# Reading a nanobody's interface with MSS4

The starting design is a 121-residue nanobody (VHH) with no settled position on its target, the guanine nucleotide exchange factor MSS4. All structures and outcomes described here are computed predictions, and none has been measured in an experiment.

Target sequence: MTENTEQAEVARFLDTEVSEVGKNKHGVKCQRCPSVILNDGVGTLKEISFKLPNMKKKGDTEGDTEEISHFWMVPDMFQFENVGFSNTVGNVKFLVCADCEVGPIGWHDLDTKLSYVALNRVIYSE

Starting nanobody: EVQLVESGGGLVQPGGSLTLSCAASGFTFSLYAMAWYRQAPGKKRELVAGITSGGSTTYADSVKGRFTISRDNAKNSVYLQMNSLRAEDTAVYYCAAWLPDRYSEFLFKYWGQGTLVTVSS

Here is the predicted structure of the unmutated complex.
Amino acid sequence: MTENTEQAEVARFLDTEVSEVGKNKHGVKCQRCPSVILNDGVGTLKEISFKLPNMKKKGDTEGDTEEISHFWMVPDMFQFENVGFSNTVGNVKFLVCADCEVGPIGWHDLDTKLSYVALNRVIYSE
Amino acid sequence: EVQLVESGGGLVQPGGSLTLSCAASGFTFSLYAMAWYRQAPGKKRELVAGITSGGSTTYADSVKGRFTISRDNAKNSVYLQMNSLRAEDTAVYYCAAWLPDRYSEFLFKYWGQGTLVTVSS
Repeated sequence: MTENTEQAEVARFLDTEVSEVGKNKHGVKCQRCPSVILNDGVGTLKEISFKLPNMKKKGDTEGDTEEISHFWMVPDMFQFENVGFSNTVGNVKFLVCADCEVGPIGWHDLDTKLSYVALNRVIYSE
Repeated sequence: EVQLVESGGGLVQPGGSLTLSCAASGFTFSLYAMAWYRQAPGKKRELVAGITSGGSTTYADSVKGRFTISRDNAKNSVYLQMNSLRAEDTAVYYCAAWLPDRYSEFLFKYWGQGTLVTVSS
């Protein structure tokens, strides 16, 4: 019963926020400030597992990570509206909001040159 | 001091051509990605074309086959060749670079002041 409710809510999000071709239907925005991260239609939904460091929130401890499995994939840096890229950490760079530097909101793979914005670290425009 | 200075805008008839130039200074040009964006009245600024430090290019669908981005590292310049111009190409065109902030290691987009392109019969 709880699993079916969670599956229904995930299905509703996918129906509401993901286009028939797998792109974000609405603009992707910073949780903290008015900054736009992606315009509609820019990101492609990808299922890929990654341990992303926790955002600096009340109660978080330094060094903690969250395993995230769904991202908006952005194939090229020029398509971001307002994103900053960190220094390299291992084989990746982390993404932050360019205006308020809150993050990490995603990661960038140095091998593939693809970038990934976590679905649950952003909000969506109407 | 970082400066991006666009030139080459003007009035052109539909079907015509223009070449935009962006002269860059204040940073090591060859290390960083460059791009052209445009903003028509009442619209959001949109990507037109981008070029990485290694020369890889990206184009908006609306300009593919008509526009070509290039860079000349010896002249610290990026160019946009615009062919087969249409009325909907009318906009202010902005040069941009992804550069580090002096207080942060993150790369951020820096903008030029823009050059106006008007396509009108």

Numbering runs sequentially along each chain, without an antibody numbering scheme. Substitutions are always in the nanobody, and each variant is built on and compared with the working design, the best one so far.

## 1. Positions 58 and 108

The first variant combines T to S at position 58, in CDR2, with F to K at position 108, in CDR3. Neither old residue has contacts that can be reliably assigned.

The pair is predicted to stabilize the complex greatly, and this becomes the working design. S58 hydrogen-bonds to target D76. K108 lies against target A98 and E101, hydrogen-bonding to the backbone of the first and forming a salt bridge with the second. Both new residues plausibly suit these acidic loops, so neither can take sole credit.

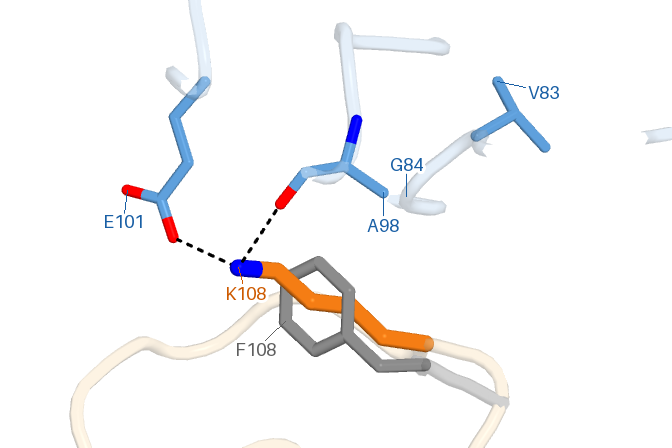
F to K at position 108, with the old side chain gray, the new one orange, and target V83, G84, A98 and E101 blue. In every panel, a dashed line is a polar contact in that particular model; the discussion ignores those that don't recur across predictions.

## 2. Positions 50 and 107

Next come G to A at position 50, in CDR2, and L to E at position 107, in CDR3. G50 just grazes target F78, while L107 makes a backbone-to-backbone hydrogen bond with target F85.

A large destabilization is predicted, and both substitutions are dropped. The nanobody can no longer be placed reliably. An added methyl group may crowd target F78, or a carboxylate may be unwelcome beside target F85.

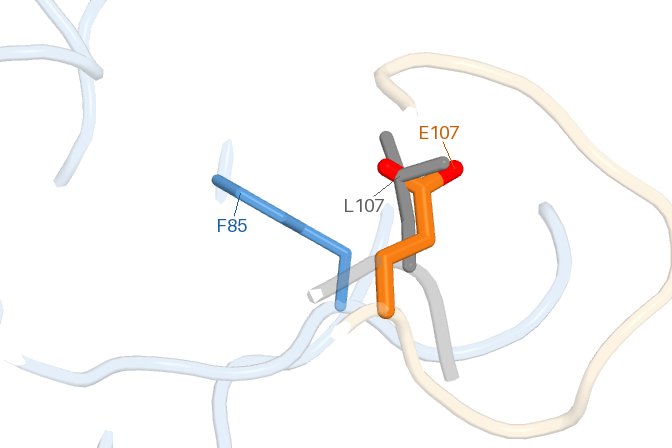
L to E at position 107, beside target F85.

## 3. Positions 105 and 107

This variant makes two CDR3 substitutions, E to N at position 105 and L to Y at position 107. E105 brushes target F85 and N87, and L107 pairs with the backbone of target F85.

Together they are predicted to destabilize the complex severely, so the working design stands. No dependable arrangement emerges to explain why, although a bulky tyrosine could disturb the backbone pairing.

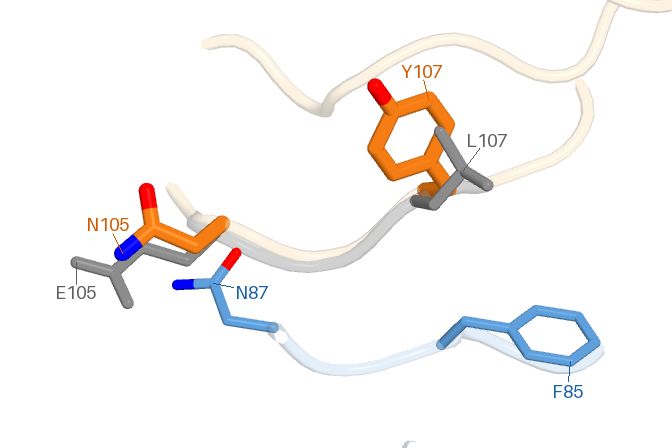
L to Y at position 107 and E to N at position 105, with target F85 and N87.

## 4. Position 109

The substitution is K to R at position 109, in CDR3, where lysine hydrogen-bonds to the backbone of target F80 and E81.

Predicted stability is essentially unchanged, and lysine stays. R109 reaches the same backbone, as might be expected of another long, positively charged hydrogen-bond donor. Nanobody framework residue L47 loses contact with target Q79 at no evident cost.

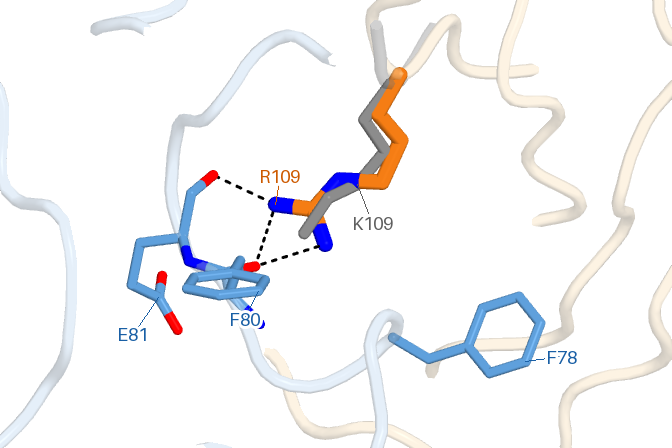
K to R at position 109, near target F78, F80 and E81.

## 5. Position 108

Here the change is K to H at position 108. The lysine rests on target A98 and E101, supplying a backbone hydrogen bond and a salt bridge.

Histidine is predicted to destabilize the complex strongly and is not kept. It preserves the packing and the hydrogen bond, but the salt bridge disappears. The contact between nanobody L47 and target Q79 also goes, though variant 4 tolerates that. The likelier cause is that histidine, shorter and mostly neutral, is a poor partner for target E101.

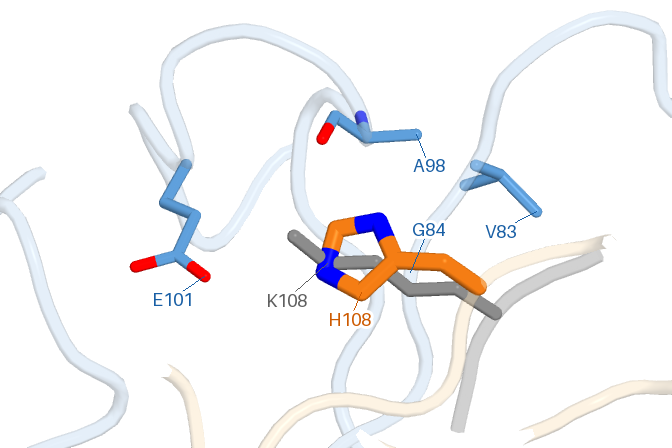
K to H at position 108, with target V83, G84, A98 and E101.

## 6. Positions 98 and 106

Two CDR3 aromatics change: W to F at position 98 and F to I at position 106. W98 nestles against target M77, F78, V83 and F85. F106 covers target G84, F85, S86, V96 and E101.

The complex is predicted to be about as stable as before, and the working design is retained. F98 keeps target M77 and F78, while I106 gives up only target S86. Elsewhere, nanobody K44 gains a salt bridge to target D40, and nanobody L47 leaves target Q79. The smaller hydrophobic side chains apparently preserve enough packing.

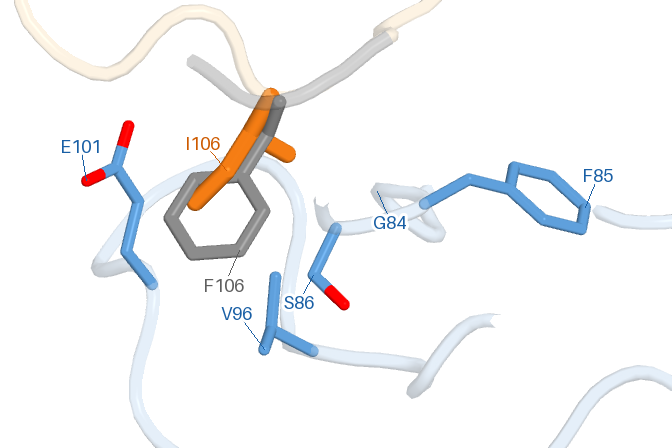
F to I at position 106, against target G84, F85, S86, V96 and E101.

## 7. Position 109

K to Y at position 109 replaces the residue that hydrogen-bonds to the backbone of target F80 and E81.

The prediction is a sharply destabilized complex, so lysine remains. The variant has no trustworthy placement on MSS4. A rigid, neutral ring probably cannot reach the backbone carbonyls as flexible lysine and arginine do.

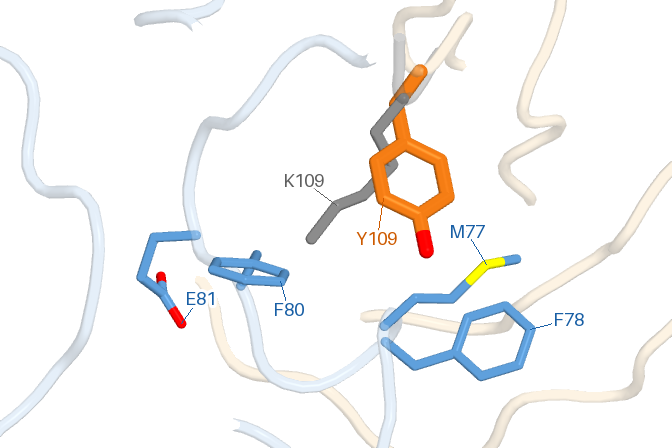
K to Y at position 109, near target M77, F78, F80 and E81.

## 8. Positions 58 and 98

S to G at position 58 accompanies W to I at position 98. The serine bonds to target D76, and the tryptophan sits on the hydrophobic patch of target M77, F78, V83 and F85.

This combination is predicted to destabilize the complex greatly and is set aside. How it sits is uncertain. Glycine lacks the bonding hydroxyl and isoleucine lacks the broad ring, and either loss could matter.

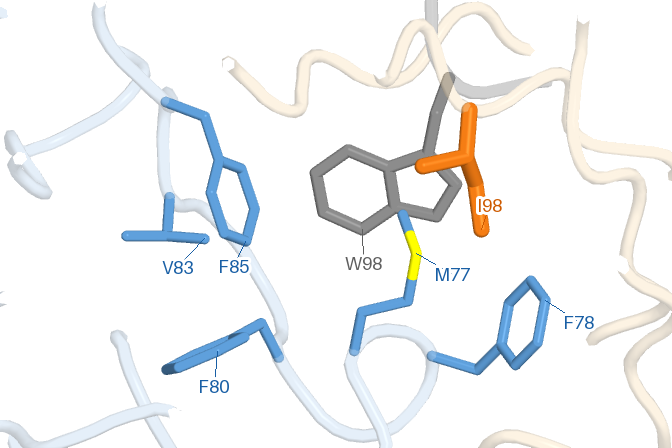
W to I at position 98, laid onto the earlier design's pose, with target M77, F78, F80, V83 and F85.

## 9. Position 105

E to G at position 105 removes a side chain from a residue in only glancing contact with target F85 and N87.

The substitution is predicted to stabilize the complex and joins the working design. G105 makes the same faint contacts, while nanobody K44 gains a salt bridge to target D40. That bridge also appears in variant 6 without a net benefit, so the contacts offer no clear explanation. Glycine may let the loop bend more comfortably, or shedding a negative charge may help.

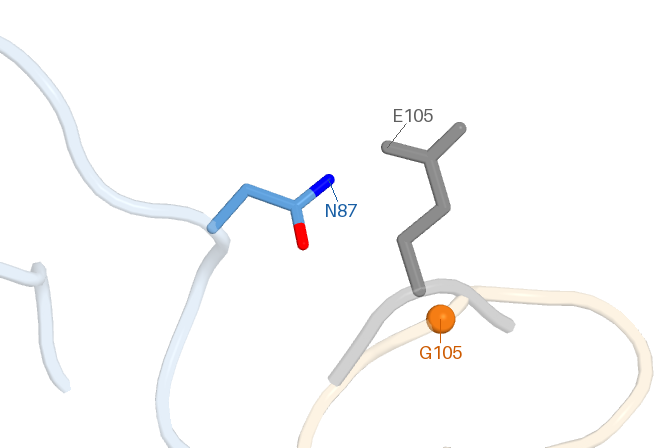
E to G at position 105, beside target N87.

## 10. Positions 107 and 109

This variant pairs L to I at position 107 with K to R at position 109. Both old residues bond to the target backbone, L107 at F85 and K109 at F80 and E81.

A more stable complex is predicted, and both substitutions are carried forward. The hydrogen bonds persist and the bridge from nanobody K44 to target D40 is lost, so the contacts do not explain the gain. Arginine alone makes little difference in variant 4, which hints at a role for isoleucine, whose branched side chain favors an extended backbone. However, isoleucine is not tested alone.

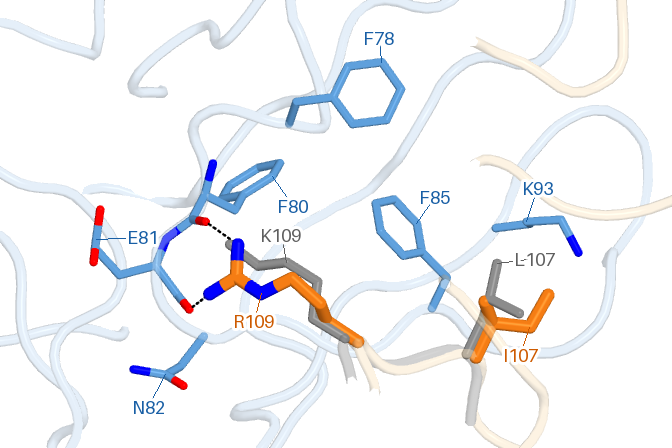
K to R at position 109 and L to I at position 107, with target F78, F80, E81, N82, F85 and K93.

## 11. Positions 98 and 105

The substitutions are W to M at position 98 and G to L at position 105. W98 now lies against target M77, F78 and F85, and G105 skims target F85 and N87.

They are predicted to destabilize the complex heavily, and neither is adopted. With no reliable arrangement to inspect, the cause could be the missing ring, a less pliable loop, or both.

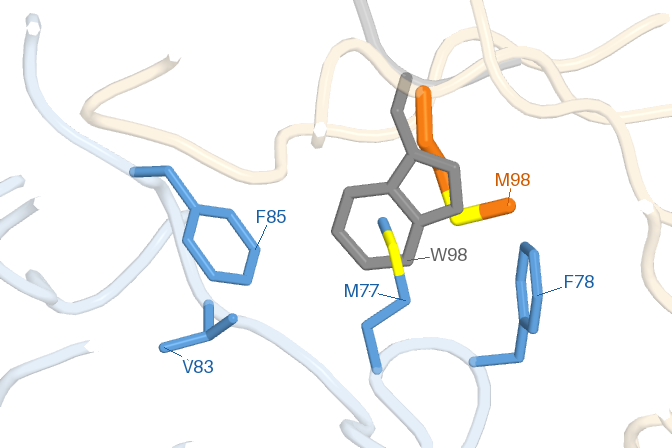
W to M at position 98, laid onto the earlier design's pose, with target M77, F78, V83 and F85.

## 12. Position 106

F to I at position 106 now appears alone. The phenylalanine contacts target F85, S86, V96 and E101.

Predicted stability hardly moves, and F106 stays. I106 trades target F85 for G84 and keeps the rest, while nanobody K108 stops packing against target A98. A sizeable hydrophobic side chain seems sufficient here, even without a ring.

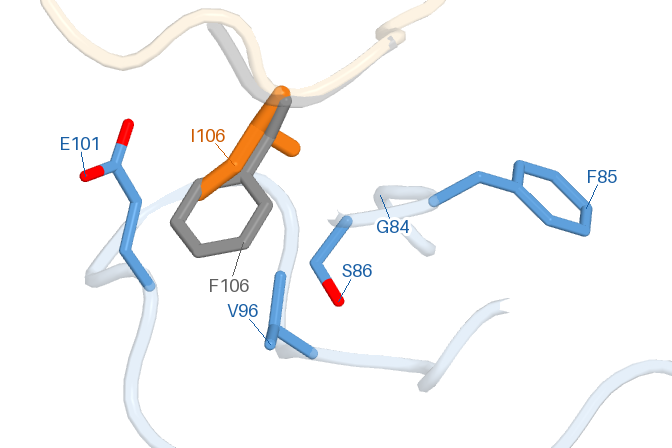
F to I at position 106, among target G84, F85, S86, V96 and E101.

## 13. Positions 107 and 108

I to L at position 107 and K to F at position 108 restore two starting residues. I107 pairs with the backbone of target F85, and K108 bonds to target A98 and E101.

The pair is predicted to destabilize the complex and is discarded. L107 keeps the backbone pairing. F108 spreads over target G84, V96, A98 and E101 but makes neither the hydrogen bond nor the salt bridge, and nanobody S104 and F106 also lose hold of target E101. Wider packing seems a poor exchange for these polar contacts, though leucine may share the blame.

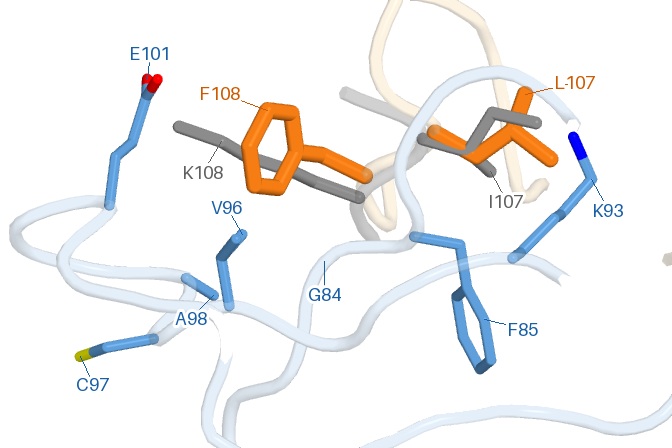
K to F at position 108 and I to L at position 107, with target G84, F85, V96, A98 and E101 among the residues drawn.

## 14. Positions 52 and 107

T to Y at position 52, in CDR2, comes with I to W at position 107. T52 leans on target F78, and I107 bonds to the backbone of target F85.

The complex is predicted to be far less stable, leaving the working design unchanged. Yet Y52 hydrogen-bonds to target D76 and touches target M77 and F78. W107 keeps the backbone bond, rests on target F85 and hydrogen-bonds to target N87. These added contacts do not account for the result; fitting the large rings may strain the interface.

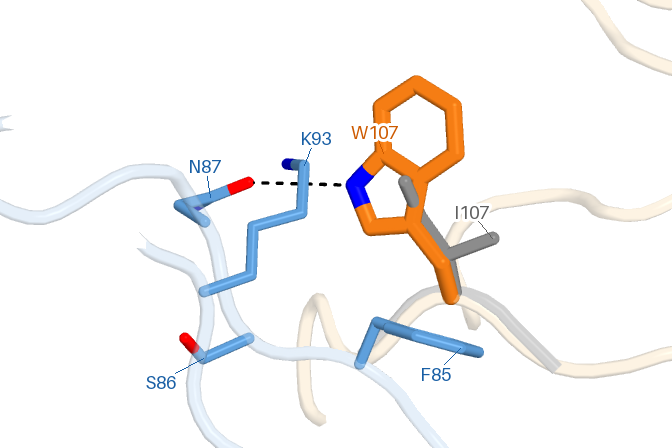
I to W at position 107, near target F85, S86, N87 and K93.

## 15. Positions 98 and 106

This variant carries W to D at position 98 and F to I at position 106. W98 contacts target M77, F78 and F85, while F106 contacts target F85, S86, V96 and E101.

A large predicted destabilization rules it out. D98 scarcely reaches target M77, and I106 sits on target G84, V96 and E101. Nanobody T52 loses target F78, and nanobody R109 loses its bond to target E81. Since I106 alone is tolerated, aspartate is the likely cause, placing a small charged group against a hydrophobic patch.

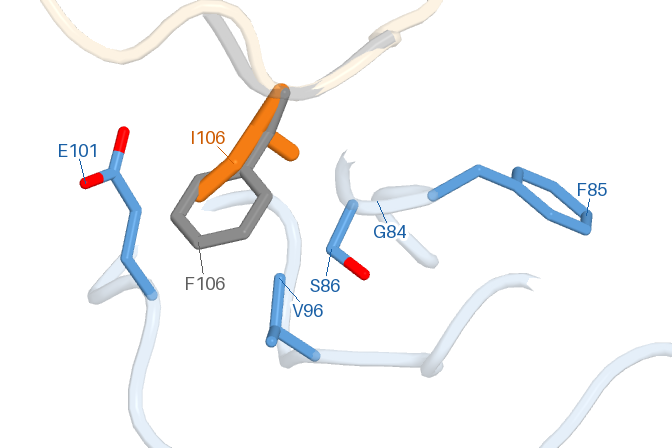
F to I at position 106, with target G84, F85, S86, V96 and E101.

## 16. Positions 106 and 108

F to V at position 106 is combined with K to I at position 108. F106 spans target F85, S86, V96 and E101, and K108 engages target A98 and E101.

These substitutions are predicted to destabilize the complex and are not retained. V106 touches only target G84 and E101. I108 touches only target A98, with no hydrogen bond or salt bridge. Reduced packing and the missing charge may both contribute.

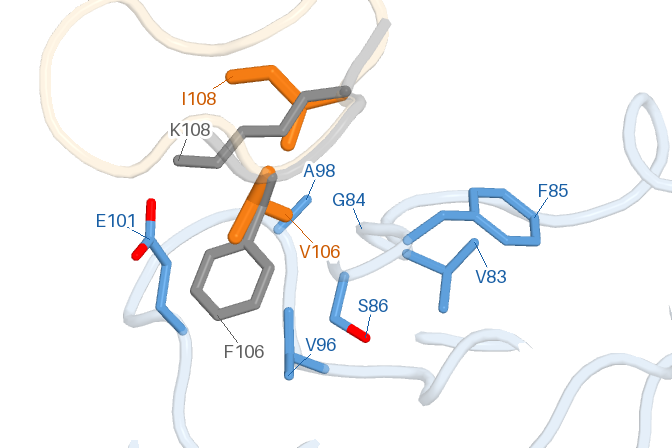
F to V at position 106 and K to I at position 108, with target V83, G84, F85, S86, V96, A98 and E101.

## 17. Position 98

W to M at position 98 is made by itself, replacing the ring that meets target M77, F78 and F85.

Methionine is predicted to destabilize the complex greatly, so tryptophan stays. M98 reaches target M77 and F85, but both it and nanobody T52 lose target F78. A new hydrogen bond from nanobody R109 to that residue's backbone evidently does not compensate. A flexible chain may support this patch less well than a flat ring.

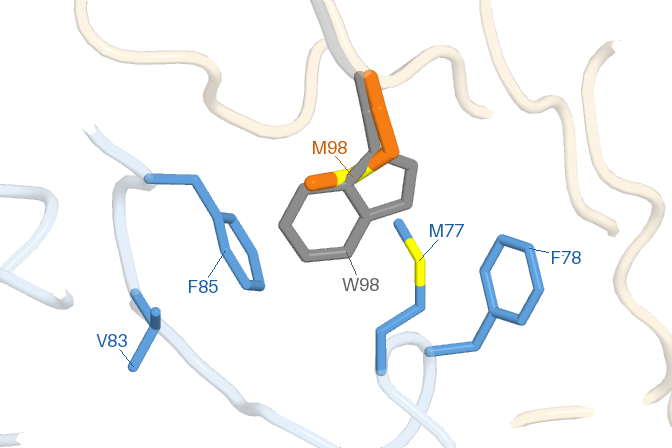
W to M at position 98, against target M77, F78, V83 and F85.

## 18. Position 98

W to L at position 98 puts a branched side chain where tryptophan contacts target M77, F78 and F85.

The predicted destabilization is large, and leucine is rejected. L98 keeps target M77 and F78 but loses F85. Nanobody T52 parts from target F78, while nanobody K44 regains its bridge to target D40. Phenylalanine in variant 6 touches the same residues as leucine and is tolerated, albeit in a different background, which suggests that aromatic shape matters.

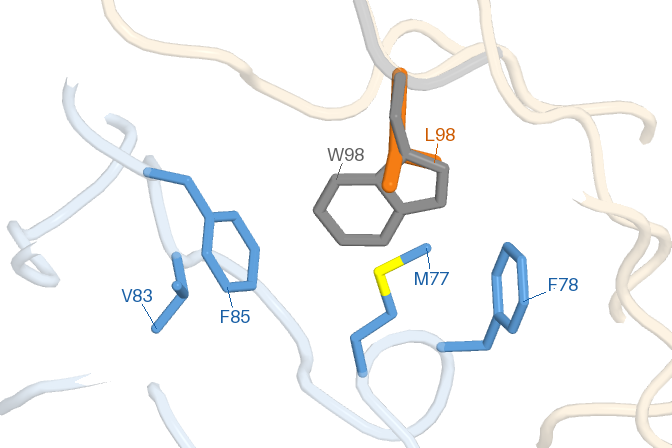
W to L at position 98, against target M77, F78, V83 and F85.

## The best design and what MSS4 wants

Variant 10 is the best of the series, predicted to form a far more stable complex than the start, with a confidently modelled interface. It carries S58, G105, I107, K108 and R109.

Final nanobody: EVQLVESGGGLVQPGGSLTLSCAASGFTFSLYAMAWYRQAPGKKRELVAGITSGGSTSYADSVKGRFTISRDNAKNSVYLQMNSLRAEDTAVYYCAAWLPDRYSGFIKRYWGQGTLVTVSS

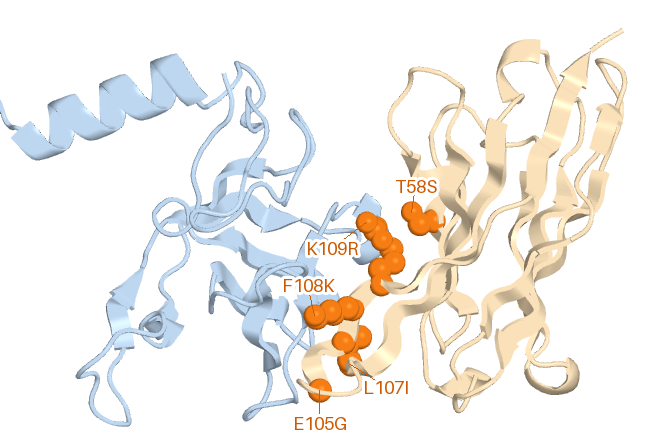
The whole final complex, with the target pale blue, the nanobody pale orange, and side chains that differ from the start as orange spheres.

The predictions favor an aromatic ring at nanobody position 98, facing target M77, F78 and F85. Aliphatic or acidic replacements fare badly. Target F78 is further enclosed by nanobody A33, A35, L47 and T52, and its backbone hydrogen-bonds to nanobody Y37. Nanobody position 106 is more forgiving, accepting phenylalanine or isoleucine.

Around this core, the favored binder supplies matched polar partners: serine at 58 for target D76, lysine at 108 for target E101 and the A98 backbone, and arginine or lysine at 109 for the backbone of target F80 and E81. Nanobody S104 also bonds to target E101, while nanobody D101 places a like charge near it, a possible liability that no variant tests.

The predictions also favor glycine at 105 and, alongside R109, isoleucine at 107, where the backbone pairs with target F85. They argue against removing the positive charge at 108 or 109. Variants with an acidic or bulky aromatic residue at 107, or larger side chains at 50 or 52, are also disfavored, although that evidence comes only from paired substitutions.